A helical surface that mixes greasy side chains with glutamate and lysine poses an awkward chemical problem: a binder has to cover the nonpolar atoms without cutting the neighbouring charges off from water or a polar partner. Here the surface belongs to a Bacteroidota PemK/MazF family toxin from a type II toxin-antitoxin system, and the binder is a 125-residue nanobody. However plausible they look, all structures and binding effects below are computed, not measured.

Target sequence: MKVQQKDIIELNYELPNGRFKAHPALVISNSNVLETEDIFYAVMISSNPMNEEFNFELENSMLTKPLSKKSFIKCQLIQSYTADEVVSKISSLNQMTFEKVLKKIFETVFKAI

Starting nanobody: DVQLVESGGGLVQPGGSLRLSCAASGFTDIFGIMGWFRQAPGKEREFIGAITWYAGTTYYADSEQGRFTISRDNSKNTLYLQMNSLRPEDTAVYYCAKTDDITDRYSRPSAYDYWGQGTLVTVSS

The predicted pose of the binder on its target:
Amino acid sequence: MKVQQKDIIELNYELPNGRFKAHPALVISNSNVLETEDIFYAVMISSNPMNEEFNFELENSMLTKPLSKKSFIKCQLIQSYTADEVVSKISSLNQMTFEKVLKKIFETVFKAI
Amino acid sequence: DVQLVESGGGLVQPGGSLRLSCAASGFTDIFGIMGWFRQAPGKEREFIGAITWYAGTTYYADSEQGRFTISRDNSKNTLYLQMNSLRPEDTAVYYCAKTDDITDRYSRPSAYDYWGQGTLVTVSS
Repeated sequence: MKVQQKDIIELNYELPNGRFKAHPALVISNSNVLETEDIFYAVMISSNPMNEEFNFELENSMLTKPLSKKSFIKCQLIQSYTADEVVSKISSLNQMTFEKVLKKIFETVFKAI
Repeated sequence: DVQLVESGGGLVQPGGSLRLSCAASGFTDIFGIMGWFRQAPGKEREFIGAITWYAGTTYYADSEQGRFTISRDNSKNTLYLQMNSLRPEDTAVYYCAKTDDITDRYSRPSAYDYWGQGTLVTVSS
């Protein structure tokens, strides 16, 4: 399935009991990477509010379609995925919100402290 | 520390064009918003437009009539304002400004933490 930067997608995730659950994530790879590689980067989204200092809280005004639960981008949880792990696109961020999230990710993971 | 230096101001005839530059230095991340403002004699500082530094998304004042274009060159850390079809009422000191925040309040001078010294544009025959 083709994804775009700023998409919120469902990804297959294997639970400890061997069952699978779709889990939301924010696509952060740019179009150059997405067109060149099968692998892309995304940041996990969860309804779990723990570790608040790493969270970006999502609000309906930021989204093209509302999410079913109060949700947080877990800015420390960056992972790579392949296109065949994508279940569906469920929403996307507006541009200004996406830039805020990128700044939060930068400050959370990459900026030297 | 962030430093902003405007250049390119001067005297121009009505109908003419100018390109202003704002050389930025001293910031370490690629985010934030830069804006252009102007202040005519006896008036408050007026928003012209802004650009998000990373994405290059531009915003213009509601009163903007399409004569001005904001751009940036990330490789030179430089913000530009292309001004066309200049009129005497465009006479003002033009300022660039920067905030490290990504905010909807980009049209407000109070949203900006760093300001240049300004460059004078005079439009007169």

Numbering is sequential along each chain and follows no antibody scheme. Replacements are always in the binder. Each variant is built on and compared with the reference, the best design so far, initially the starting nanobody.

F31L changes CDR1, where the phenylalanine has no assignable contacts because the starting design cannot be placed reliably on the target. The variant is predicted to bind worse. It too lacks a dependable pose, so contacts cannot explain the loss.

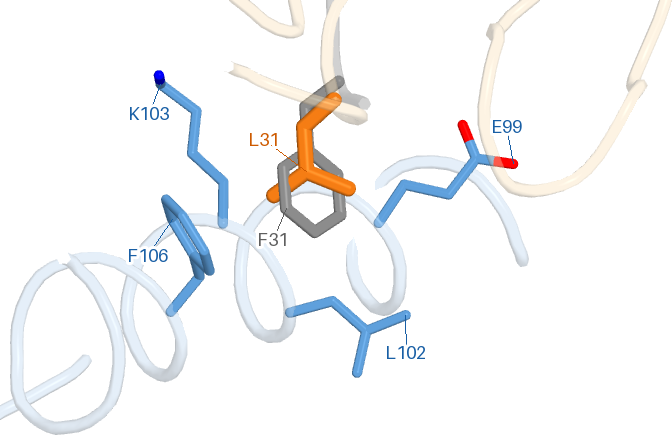
F31L near target E99, L102, K103 and F106, with the old side chain gray, the new one orange and target residues blue. These views use one predicted model apiece and draw its polar contacts as dashes; the description keeps to bonds found in a majority of the models.

T52V+I102T alters CDR2 and CDR3, again with no known partners for the old residues. Introducing the pair lowers predicted affinity. The pose stays unresolved, and the effects of removing one hydroxyl and adding another cannot be separated.

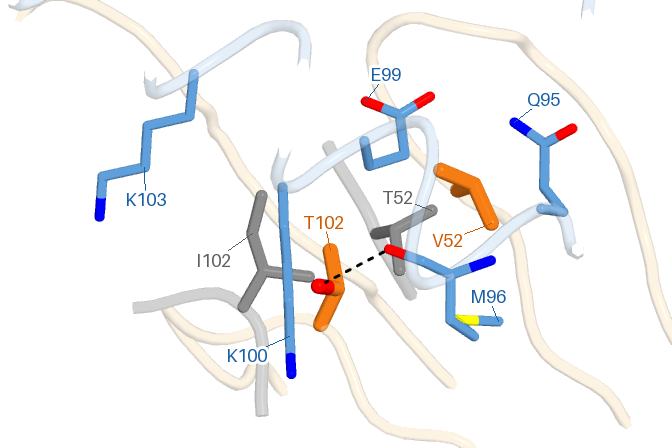
T52V+I102T near target Q95, M96, E99, K100 and K103.

F31W swaps the still unplaced CDR1 phenylalanine for tryptophan. The modelled interaction benefits, and this variant becomes the reference. A pose now emerges, with W31 against target L102, K103 and F106. The broad indole probably covers this patch, including the lysine's hydrocarbon stem, more fully than phenylalanine or leucine can.

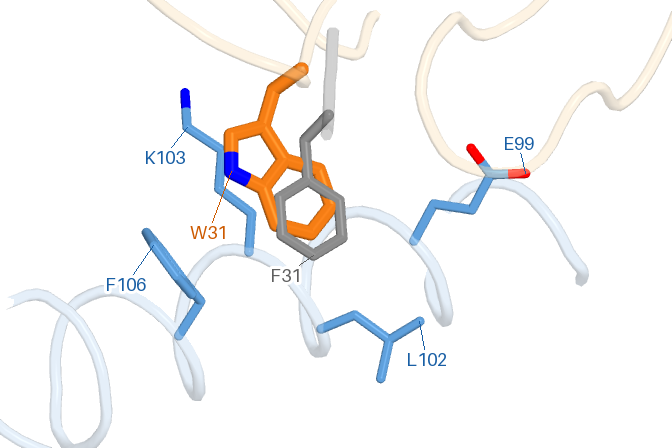
F31W near target E99, L102, K103 and F106.

T52R+S107G replaces a threonine that touches and hydrogen-bonds to target E99, and a CDR3 serine with no lasting contact. The computed complex appears far less stable than the reference, and its pose becomes uncertain. Arginine may be too long for this spot despite its complementary charge, though glycine could also loosen CDR3.

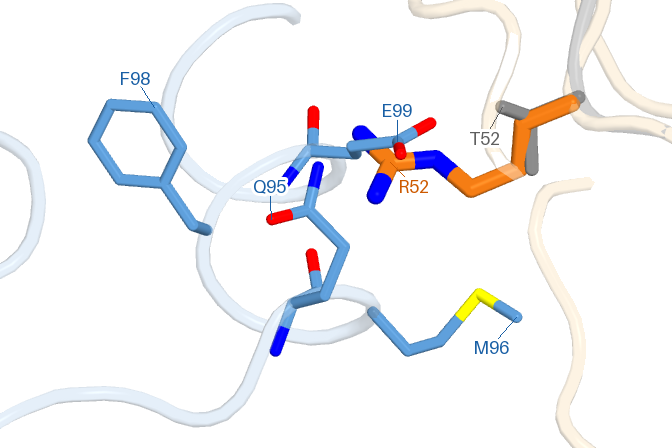
T52R, overlaid on the reference pose, near target Q95, M96, F98 and E99.

W31E puts an acid in place of the ring resting on target L102, K103 and F106. The variant is expected to bind far worse. No reliable pose remains, presumably because a carboxylate cannot replace broad nonpolar contact, even with a lysine nearby.

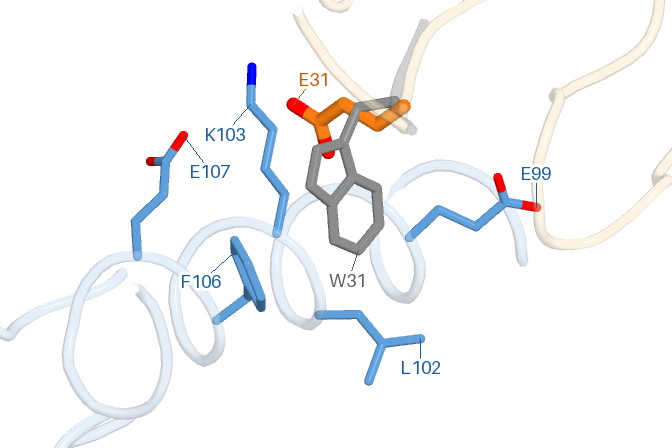
W31E, overlaid on the reference pose, near target L102, K103, F106 and E107.

I102L+R105Y changes CDR3, where the isoleucine lies against target M96, E99, K100 and K103 and the arginine has no regular target partner. The pair raises predicted affinity and is carried forward. Binder L102 keeps those contacts except target K103, while Y105 stays unengaged. Leucine's branching may fit better, or losing a positive charge may help near the target's lysines, but the contacts do not decide this.

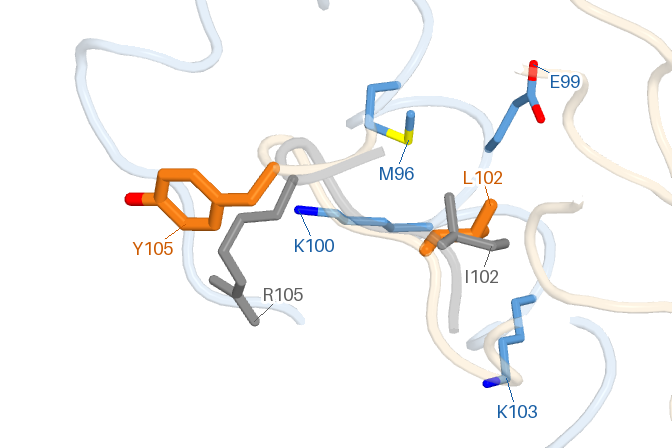
I102L+R105Y with target M96, E99, K100 and K103.

A55Q lengthens a CDR2 residue that touches target E99. The modelled interaction is essentially unaffected, so the reference keeps alanine. Glutamine reaches target L102 as well as E99, but the cost of ordering a flexible polar chain may cancel the added contact.

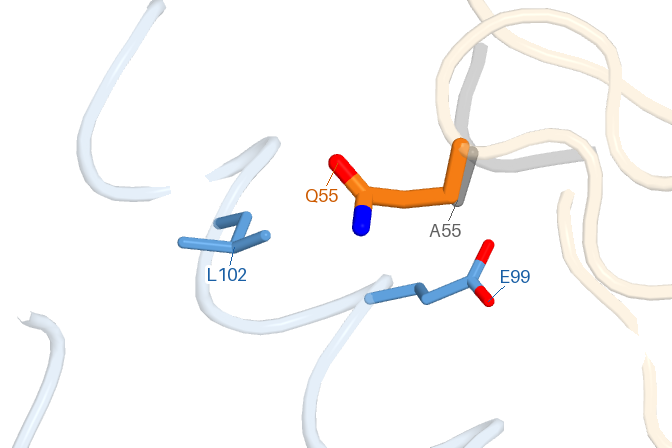
A55Q beside target E99 and L102.

Y59H+L102F replaces a CDR2 tyrosine lying on target M96 and the leucine that meets target M96, E99 and K100. Carrying both, the predicted complex appears much less stable than the reference. The binder has no clear placement, perhaps because a smaller ring at one position and a bulkier group at the other upset the fit around the methionine.

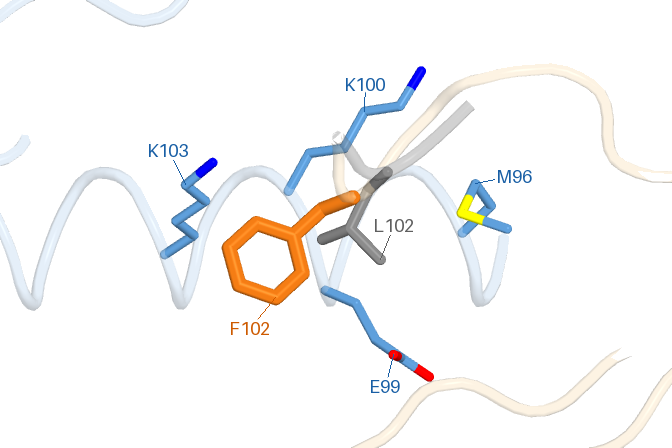
L102F, overlaid on the reference pose, near target M96, E99, K100 and K103.

D104I+Y106R removes a salt bridge to target K100 and a ring contacting target M96, both from CDR3. The variant is predicted to bind far worse and has no trustworthy pose. Either loss could matter, and a more positive loop probably suits the nearby target lysines poorly.

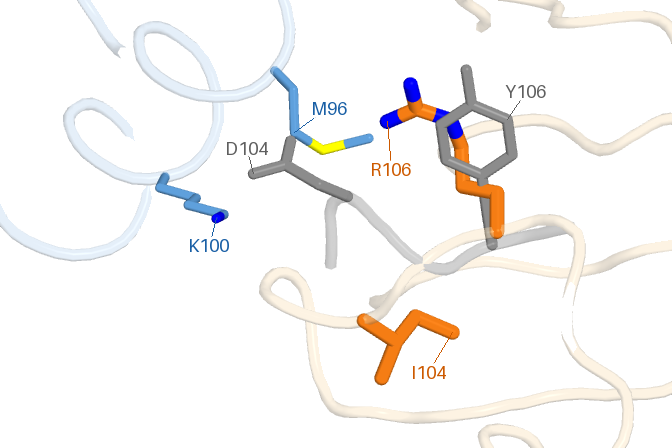
D104I+Y106R, overlaid on the reference pose, near target M96 and K100.

D29S+A55V changes a CDR1 aspartate without persistent contacts and the alanine beside target E99. Introducing them raises computed affinity, giving a new reference. S29 remains unengaged and V55 still touches target E99. Compact valine may fill the space more snugly, but the partners are unchanged and neither replacement can take sole credit.

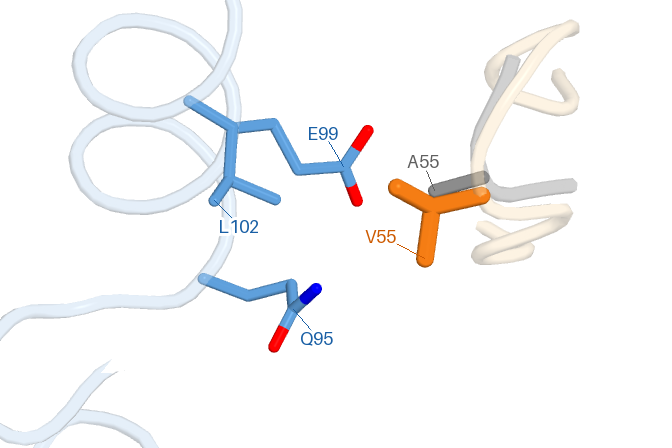
A55V near target Q95, E99 and L102.

T103V+D104Y replaces a CDR3 threonine that grazes target M96 and K100, and the aspartate paired with that lysine. The predicted interaction is about the same, and the reference stands. V103 remains marginal, while Y104 lies on target M96 and K100 and hydrogen-bonds to target T97. Binder T52 also reaches target M96, and the backbone of binder L102 hydrogen-bonds to target K100. These gains plausibly offset the lost salt bridge.

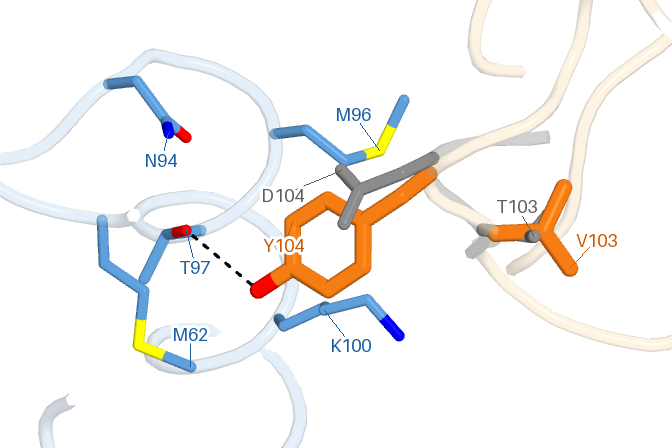
T103V+D104Y near target M96, T97 and K100.

T52K+D104I changes the hydrogen-bond partner of target E99 and the salt-bridge partner of target K100. The modelled complex appears far less stable than the reference and loses its defined pose. Lysine may fit poorly where threonine sat, and isoleucine offers no polar substitute for aspartate.

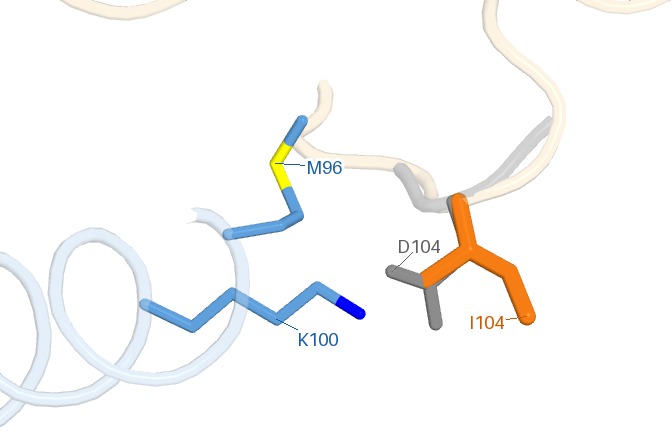
D104I, overlaid on the reference pose, near target M96 and K100.

V55Y+D104G enlarges the residue against target E99 and deletes the side chain paired with target K100. The variant is expected to bind much worse. It cannot be placed reliably; crowding by tyrosine, the missing charge and a floppier CDR3 are all possible causes.

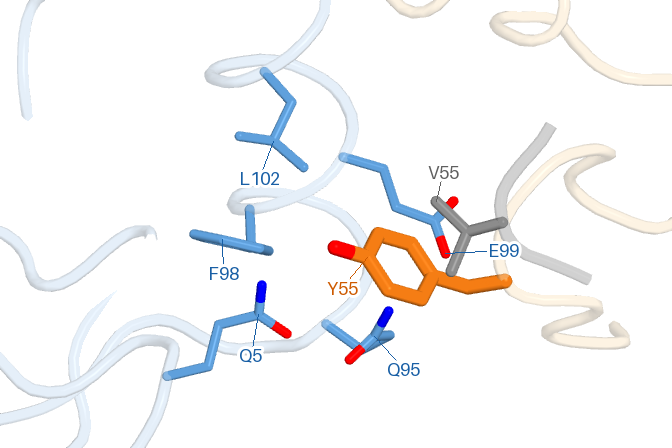
V55Y near target Q95, F98, E99 and L102.

Y59V+D104Y replaces the ring on target M96 and the aspartate bridging to target K100. The pair lowers predicted affinity. V59 makes no lasting contact, whereas Y104 again meets target M96, T97 and K100, and the backbone bond from binder L102 to target K100 returns. Since D104Y is tolerated alongside T103V, the lost ring at 59 is the likelier cause.

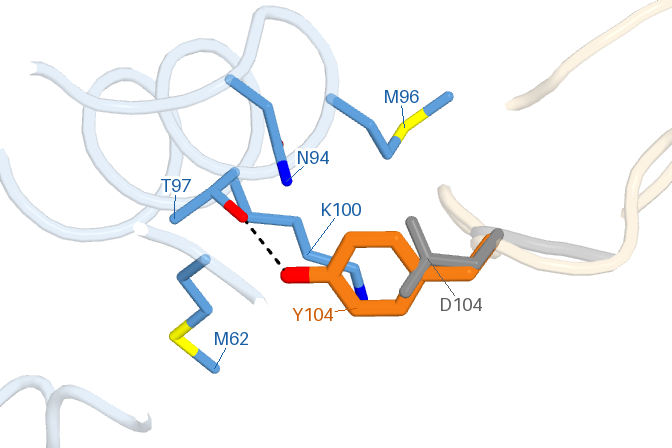
D104Y near target M96, T97 and K100.

T52H+Y59W enlarges two CDR2 residues, which contact target E99 and M96 respectively. The computed interaction suffers badly, and no clear pose survives. The rings may crowd the helix or disrupt hydrogen bonding to target E99, though their separate effects are unknown.

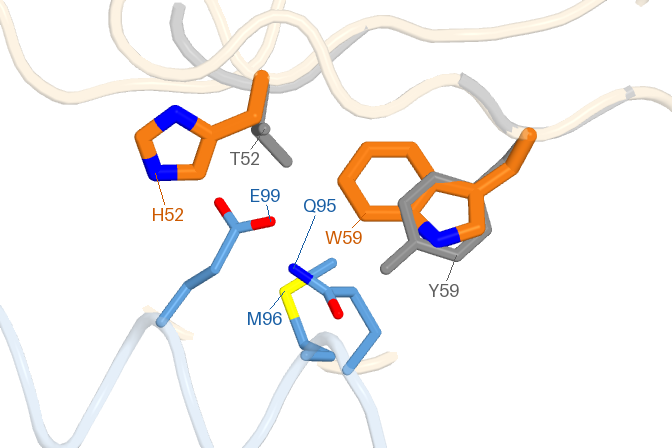
T52H+Y59W, overlaid on the reference pose, near target Q95, M96 and E99.

V55I+L102F adds bulk to the valine on target E99 and the leucine on target M96, E99 and K100. The predicted complex appears less stable than the reference. Both positions keep their partners, F102 adds target K103, and binder T52 picks up target M96. The contacts do not explain the decline, though strained packing might.

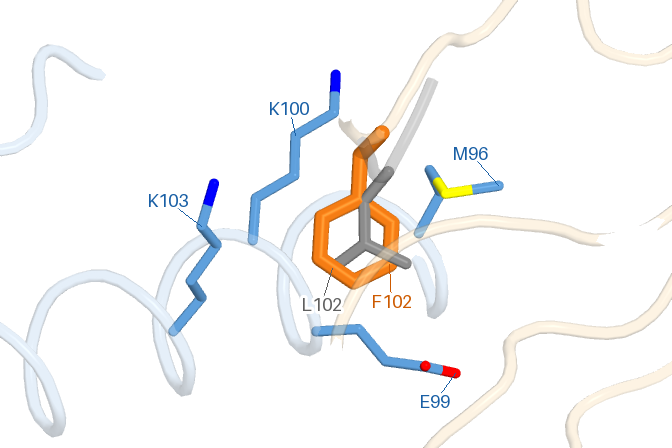
L102F near target M96, E99, K100 and K103.

The best design overall carries D29S+F31W+A55V+I102L+R105Y. It is predicted to bind far better than the start, with moderate confidence in its modelled interface.

Final sequence: DVQLVESGGGLVQPGGSLRLSCAASGFTSIWGIMGWFRQAPGKEREFIGAITWYVGTTYYADSEQGRFTISRDNSKNTLYLQMNSLRPEDTAVYYCAKTDDLTDYYSRPSAYDYWGQGTLVTVSS

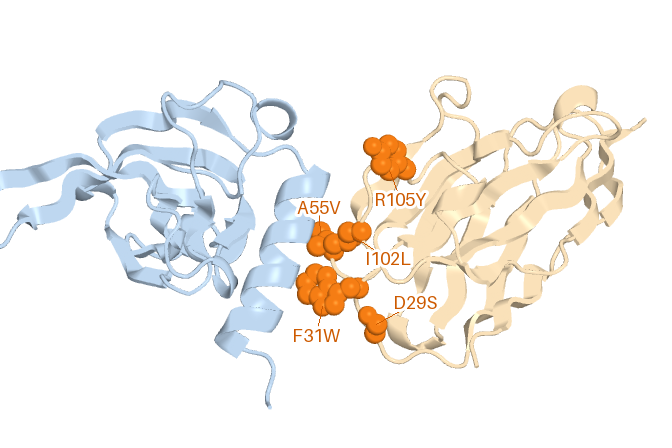
The final complex, with the target pale blue, the binder pale orange and side chains that differ from the start as orange spheres.

Against this target, the predictions favor a large aromatic at binder position 31, covering target L102, K103 and F106. Tryptophan there is the only gain traced to a single replacement, and leucine and glutamate both fare poorly. Target M96 is best surrounded by nonpolar and aromatic groups, here binder I33, Y59, L102 and Y106, while a compact side chain such as valine suits binder position 55.

The predictions also favor short polar partners for the rest of the helix. Binder T52 and T57 hydrogen-bond to target E99, T57 also to target Q95, and binder D101 and D104 pair with target K103 and K100 respectively. Binder I33, T57 and D101 are never varied, so their roles rest on the modelled structure alone. Tyrosine appears to be a workable alternative at binder position 104.

The remaining cautions come from paired replacements and are less certain. In the binder, the predictions argue against long or bulky residues at 52, tyrosine at 55, phenylalanine at 102, isoleucine or glycine at 104, and giving up the tyrosines at 59 and 106.